Substitutions in a nanobody against sirohydrochlorin chelatase

The target is sirohydrochlorin chelatase from Saccharicinris aurantiacus.

Target sequence: MQNTTLIILGHGSKSKNAIEDFNYIVKLVADKNEFKNVAGAHMEIAEPSLQDVVKDLYEKGERDFVIFPYFLYNGMHIRFDIPGILDKLKAEYEGISFDFTAPIGQDPIMADLIVNKVSTHIAAK

Starting nanobody, numbered sequentially along the chain: QVQLVESGGGLVQAGGSLRLSCAASGSIADAIRVGWYRQAPGKQRELVAAINSGGRILYADSVKGRFTLSRDNAKNTVYLQMNSLKPEDTAVYYCNVKFSRDYWGQGTQVTVSS

Structure prediction before any mutation:
């Protein structure tokens, strides 16, 4: 994975706290040192947008992107909007490639995470 | 920022056709999604048809084969050709254009009598 740039794609929010929480997750993933680059982007509302991040990284020489949607549900954004954006970017930027992953939801690790957070909360009482 | 004006609604008998138009006040060429939604009385607004920024078109299962979505970017206009209309197609039809956020028209009533 050391030759891959990861873009973690959030929905977007006007809330500063929500943006900070998202950026924290992006930082935690970056700190794993598993990828060449890790960037956060937003589908709507918040900056930077997916298009902005791709433009910036492409201008810096990046060509191969993995897009990870930080979404709980496989809705219209996942099934329709984001694929359309990626198709347009692929037509606009020479030599670019995108690998669009399944979203964060429905992974067995999510069940482990929920159990851990609840157990920790109860234990801290 | 973008104003949307729908036209072409009205009363039609079952089996008939209508063509809806949506004129945008500015360019829609860079929109993430452009399309039509509808809302029947007592129901939630639902997708009818949409074009994404890559040019792919999605139709609701209930309208596939009967409705055709198209657009004319030079005129900043979106069209919905509705054929073989059924009473269950009766609704207010809304034009939708999505950039960083959604823009909506005021809606046009379509009524299909049996």
């Amino acid at each position: 994975m050391q030759n891959t740039t990861l873009i973690i794609l959030g929905h977007g929010s006007k809330s500063k706290n929500a943006i900070e929480d998202f950026n924290y997750i992006v930082k935690l993933v970056a700190d794993k040192n598993e990828f060449k680059n890790v960037a956060g982007a937003h589908m709507e509302i918040a900056e930077p947008s997916l298009q902005d991040v791709v433009k910036d990284l492409y201008e810096k020489g990046e060509r191969d992107f993995v897009i990870f949607p930080y979404f709980l549900y496989n809705g219209m954004h996942i099934r329709f909007d984001i694929p359309g954006i990626l198709d347009k970017l692929k037509a606009e930027y020479e030599g670019i490639s995108f690998d669009f992953t399944a979203p964060i939801g429905q992974d067995p690790i999510m069940a482990d995470l929920i159990v851990n957070k609840v157990s920790t909360h109860i234990a801290a009482k | 920022q973008v104003q949307l004006v729908e036209s072409g609604g009205g009363l039609v008998q079952a089996g008939g056709s209508l063509r809806l138009s949506c004129a945008a006040s500015g360019s829609i060429a860079d929109a993430i999604r452009v399309g039509w939604y509808r809302q029947a009385p007592g129901k939630q607004r639902e997708l009818v048809a949409a074009i994404n920024s890559g040019g792919r078109i999605l139709y609701a299962d209930s309208v596939k084969g009967r409705f055709t979505l198209s657009r004319d970017n030079a005129k900043n206009t979106v069209y919905l050709q509705m054929n073989s209309l059924k009473p269950e197609d009766t609704a207010v039809y809304y034009c939708n254009v999505k950039f960083s956020r959604d823009y909506w028209g005021q809606g046009t009533q379509v009524t299909v009598s049996s």

All structures and binding effects here are computed predictions, not measurements.

1. Under G54Y/I57L, predicted affinity for the target goes down. In the binder's CDR2, G54 makes a backbone-to-backbone hydrogen bond with target G84. Tyrosine gives that up to lie against target G84, D87 and K88, while position 57 only grazes target F80 either way. Binder R56 gains a salt bridge to target D87, but the new contacts apparently do not repay the loss. The starting design remains the incumbent, the best so far.

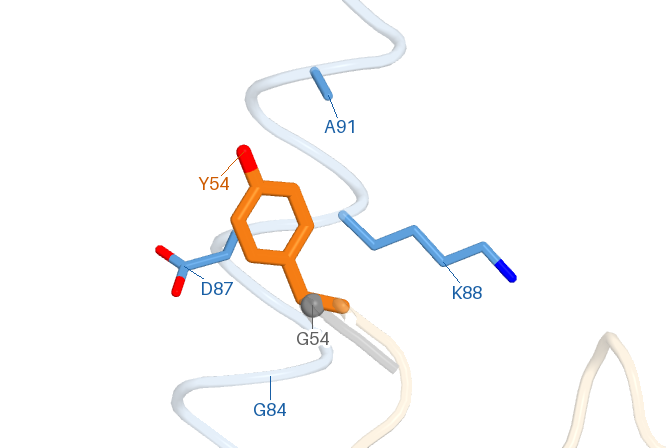
G54Y beside target G84, D87 and K88, with the old side chain gray, the new one orange and target residues blue. Here and below, any dashes link polar atoms that lie close in one sampled model; the text goes by what most predictions agree on, which may be fewer bonds.

2. The predicted binding change for I32S/N52S is a large decrease. In CDR1, I32 rests against target M43, D81 and I85. In CDR2, N52 contacts target F80 and G84 and hydrogen-bonds to the F80 backbone. The variant cannot be placed reliably on the target. Serine may be too small for either job, though we cannot divide the blame.

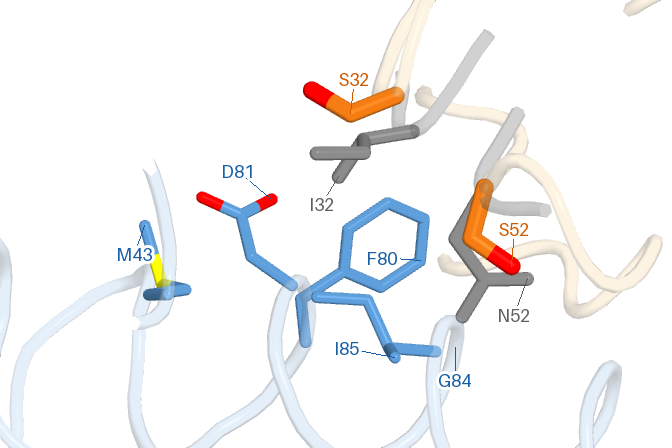
I32S/N52S with target M43, F80, D81, G84 and I85.

3. With R33V/R56Q, modelled affinity is greatly diminished versus the incumbent. R33 in CDR1 lies against target M76 and F80 and forms a salt bridge with D81, while R56 in CDR2 also leans on F80. No dependable complex emerges. Losing the charge pair is a plausible cause, but both arginines change together.

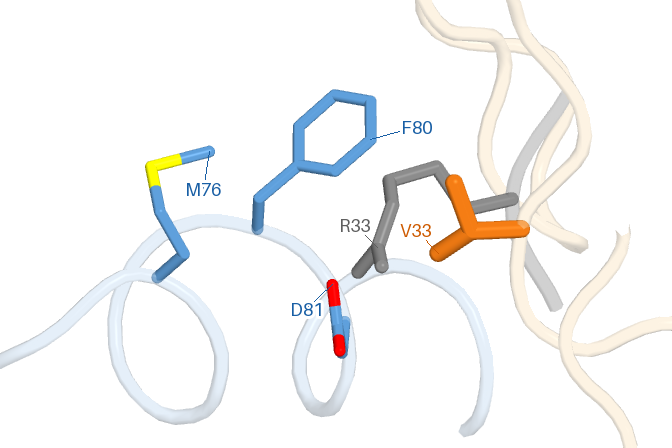
R33V with target M76, F80 and D81.

4. The predicted effect of A29S/G54D on binding is detrimental. A29 in CDR1 only brushes target K88, whereas binder G54 has its backbone bond to target G84. The variant's placement is uncertain, so suspicion of position 54 rests on its original role.

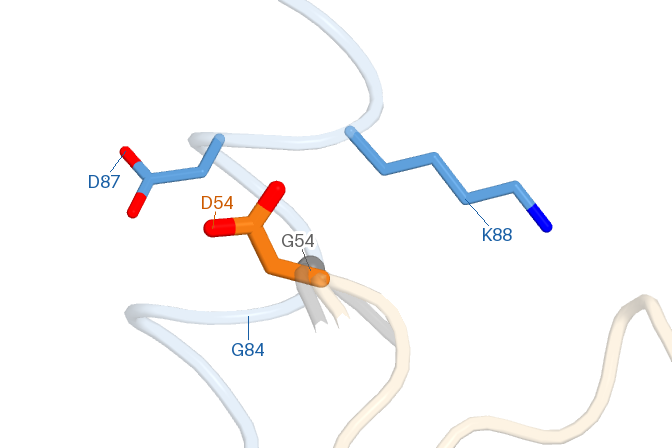
G54D with target G84, D87 and K88.

5. Variant I32L/S53D is predicted to lower affinity. Leucine keeps the contact with target I85 but loses M43 and D81, suggesting that shape matters here beyond hydrophobicity. In CDR2, S53D trades hydrogen bonds to the backbone of target G84 and I85 for a salt bridge with K88. Binder R56 also pairs with target D87, so added salt bridges do not guarantee a gain.

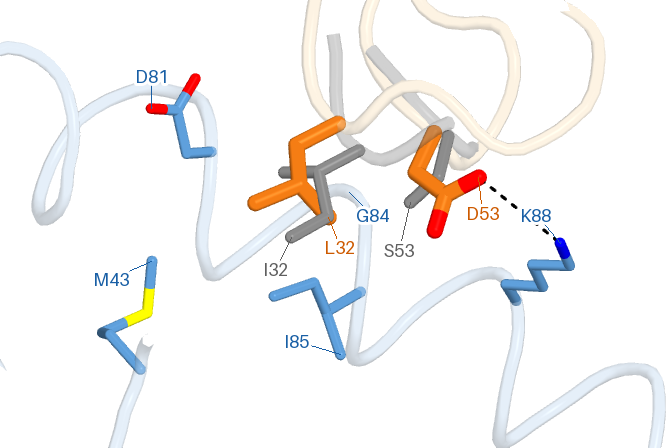
I32L/S53D with target M43, D81, G84, I85 and K88.

6. Under I51F/S100L, the modelled interface becomes neither appreciably stronger nor weaker. Position 51 in CDR2 stays at the fringe of target F80. In CDR3, leucine turns a glancing approach to target E44 and I45 into packing, with a backbone hydrogen bond to I45. The extra contact brings no evident benefit, and neither substitution is kept.

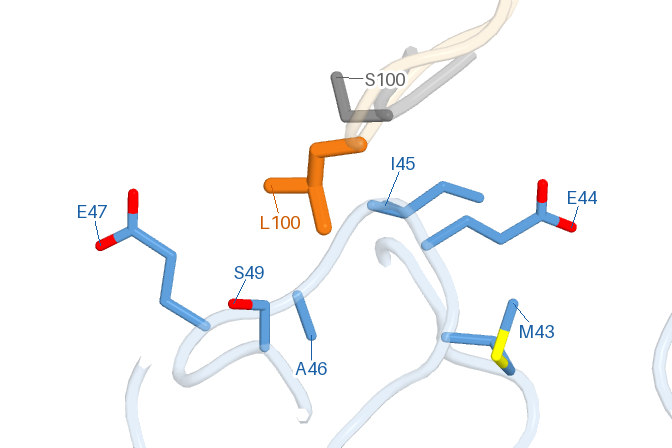
S100L with target residues including E44 and I45.

7. Under A50Y, predicted affinity goes down sharply. The small methyl group of A50, in CDR2, sits against target F80. With tyrosine there is no convincing bound arrangement, probably because the ring has no room beside F80.

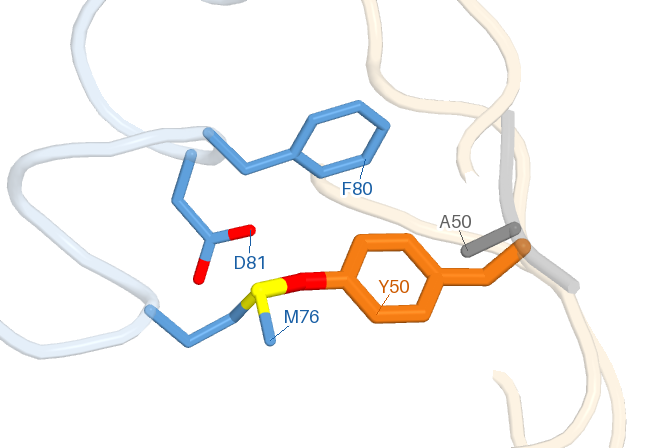
A50Y with target M76, F80 and D81.

8. For N52Y, the computed change in binding is a large decrease. Binder N52 fits against target F80 and G84 while bonding to the F80 backbone. A bulky ring is unlikely to reproduce that compact polar fit, although the variant yields no trustworthy complex to inspect.

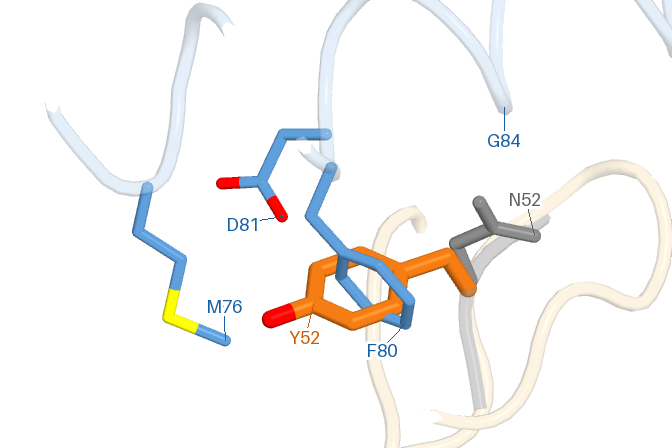
N52Y, overlaid on the earlier design's pose, with target M76, F80, D81 and G84.

9. With I51F/R56K, predicted affinity stays about level with the incumbent. Binder position 51 again hardly meets target F80. Lysine at 56 exchanges arginine's packing on F80 for a salt bridge with target D87, which may be an even trade. The incumbent stays.

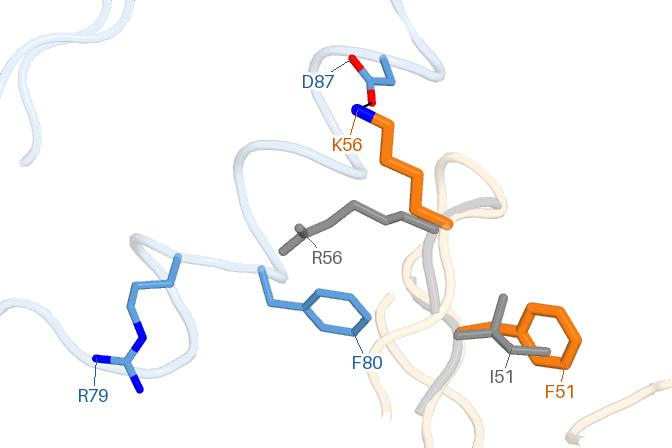
I51F/R56K with target R79, F80 and D87.

10. The predicted effect of I32Y/R101G on binding is strongly favorable. Tyrosine retains the contacts with target M43, D81 and I85, reaches H77 and E44, and hydrogen-bonds to E44. Position 101 in CDR3 only skims target E44 before and after. Elsewhere, binder S53 swaps its hydrogen bonds for packing against target G84, I85 and K88, and framework L47 loses contact with target M76. A ring with a polar tip spanning the target's loop and helical residues is an attractive explanation, but no trial isolates it. Both substitutions enter the new incumbent.

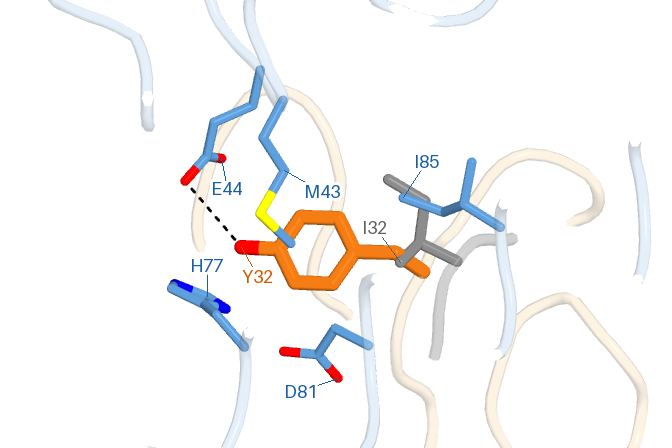
I32Y with target M43, E44, H77, D81 and I85.

11. Variant R56Q/G101V is predicted to lower affinity greatly. Glutamine at 56 leaves target F80 for a hydrogen bond with D87, and valine at 101 finds no lasting target contact. Binder Y32 gains a bond to the backbone of target M43 but loses H77, while binder R33 and S53 lose packing on target D81 and G84, respectively. Either substitution could be unsettling the wider interface, and both are dropped.

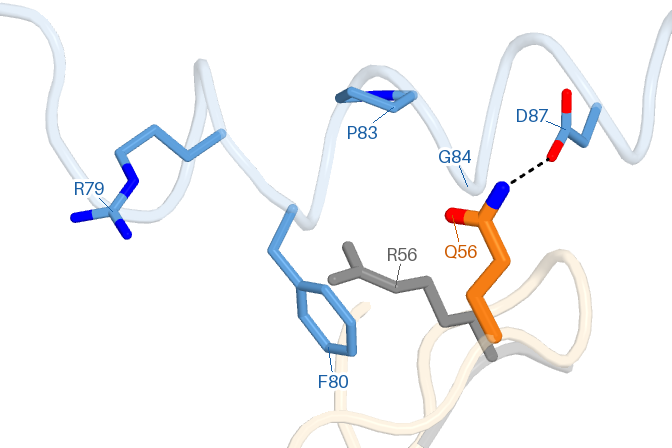
R56Q with target residues including F80, G84 and D87.

12. Under S100N, the modelled interface becomes stronger. In the incumbent, S100 already hydrogen-bonds to the backbone of target I45, and asparagine does the same, so the contacts do not explain the gain. S100N is carried forward.

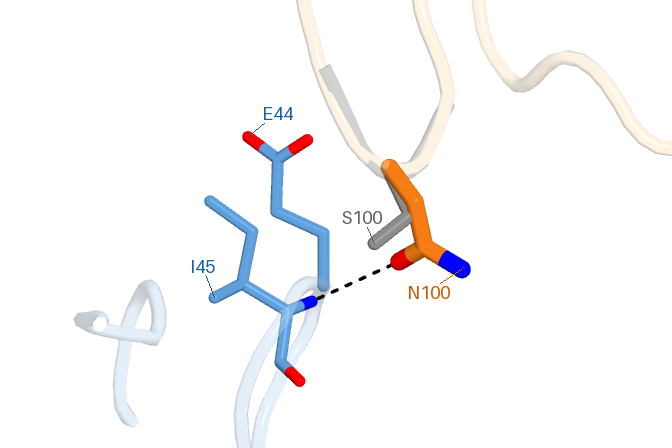
S100N with target E44 and I45.

13. Under R33M/N100R, predicted affinity falls steeply. Methionine at 33 loses the salt bridge to target D81 and the packing on M76, keeping only faint contact with F80 and D81. Arginine at 100 still bonds to the backbone of target I45 and adds a salt bridge to E47. Losing R33 seems the likelier cause, consistent with trial 3, though it is never changed alone.

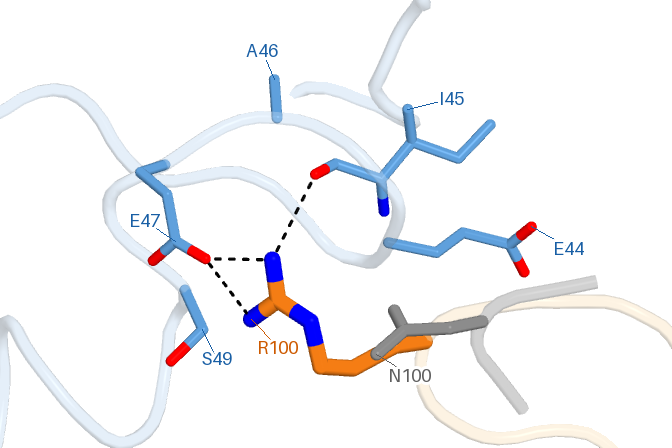
N100R with target residues including E44, I45 and E47.

14. For I51L, the computed change in binding is essentially none. Both side chains make only marginal contact with target F80. Together with the phenylalanine variants, this suggests a tolerant binder position. The incumbent keeps I51.

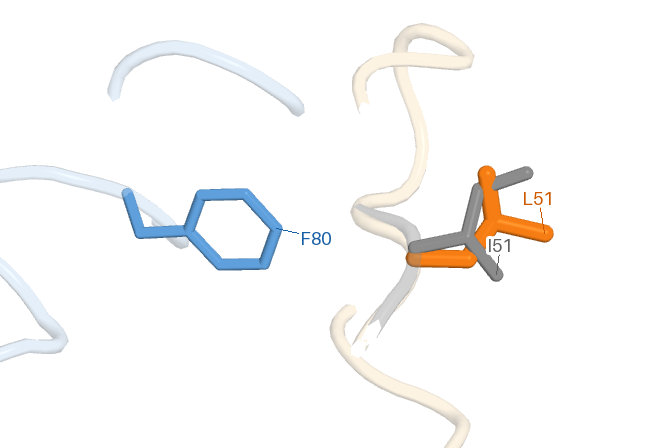
I51L with target F80.

15. With N52Q, expected affinity is far below the incumbent's. Glutamine keeps the amide and adds just a methylene, yet the variant has no reliable placement on the target. Binder N52's fit against target F80 and G84, and its bond to the F80 backbone, seem to depend on exact reach.

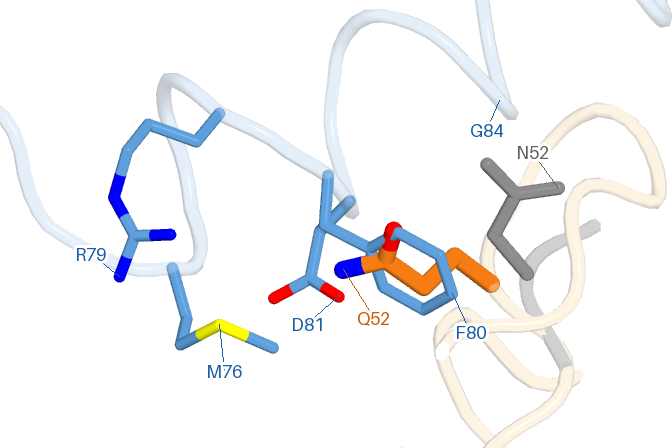
N52Q, overlaid on the earlier design's pose, with target residues including F80 and G84.

16. The predicted effect of G54E on binding is detrimental. Glutamate lies against target G84 and D87, but the backbone bond to G84 is lost and its negative charge sits near that of D87. Repulsion may contribute. Since the variants carrying tyrosine or aspartate also suffer, a broader inference is that glycine permits a close backbone approach that these side chains obstruct.

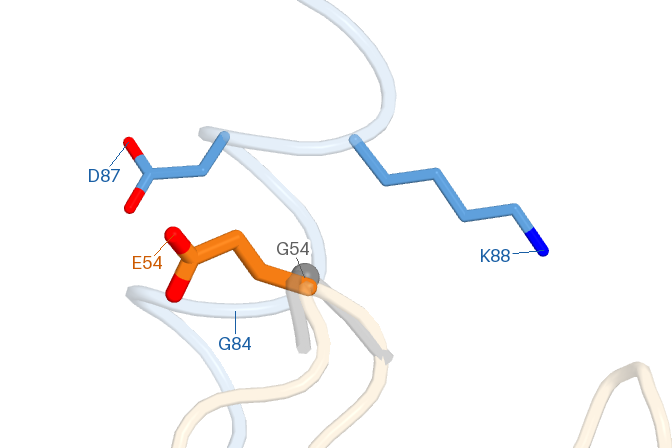
G54E with target G84, D87 and K88.

The best design overall comes from trial 12 and carries I32Y/S100N/R101G. It is predicted to bind far better than the starting nanobody, and its interface is modelled with confidence.

Final sequence: QVQLVESGGGLVQAGGSLRLSCAASGSIADAYRVGWYRQAPGKQRELVAAINSGGRILYADSVKGRFTLSRDNAKNTVYLQMNSLKPEDTAVYYCNVKFNGDYWGQGTQVTVSS

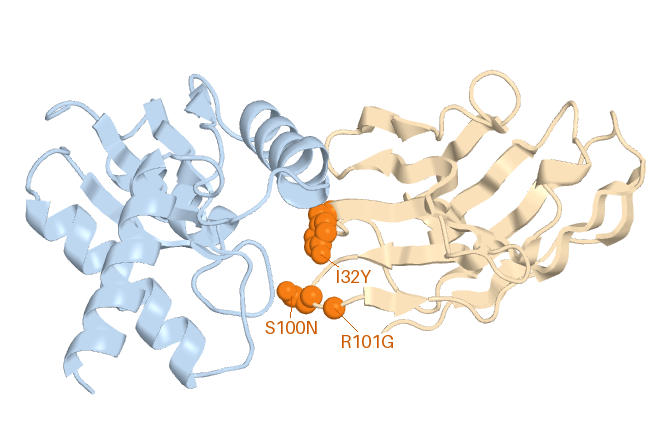
The whole final complex, with the target pale blue, the binder pale orange and side chains that differ from the start as orange spheres.

So what does this target want? The predictions favor a close fit around its helical F80, supplied by binder R33, A50, N52, R56 and L58. They favor a small side chain at 50, asparagine specifically at 52, and glycine at 54 to meet the backbone of target G84. Arginine at 33 appears to suit target D81, and binder D30 pairs with target K88, though that pairing goes untested. Position 56 seems to accept either arginine or lysine.

Toward the target's loop at M43, E44 and I45, the predictions favor tyrosine at binder position 32 together with glycine at 101, both hydrogen-bonded to E44 in the final model, and asparagine at 100 against the I45 backbone. They argue against bulk at 50, a shorter or longer residue at 52, acidic or large side chains at 54, and removing the charge at 33. They also caution against sacrificing established packing or backbone bonds on the assumption that a new salt bridge will improve the design.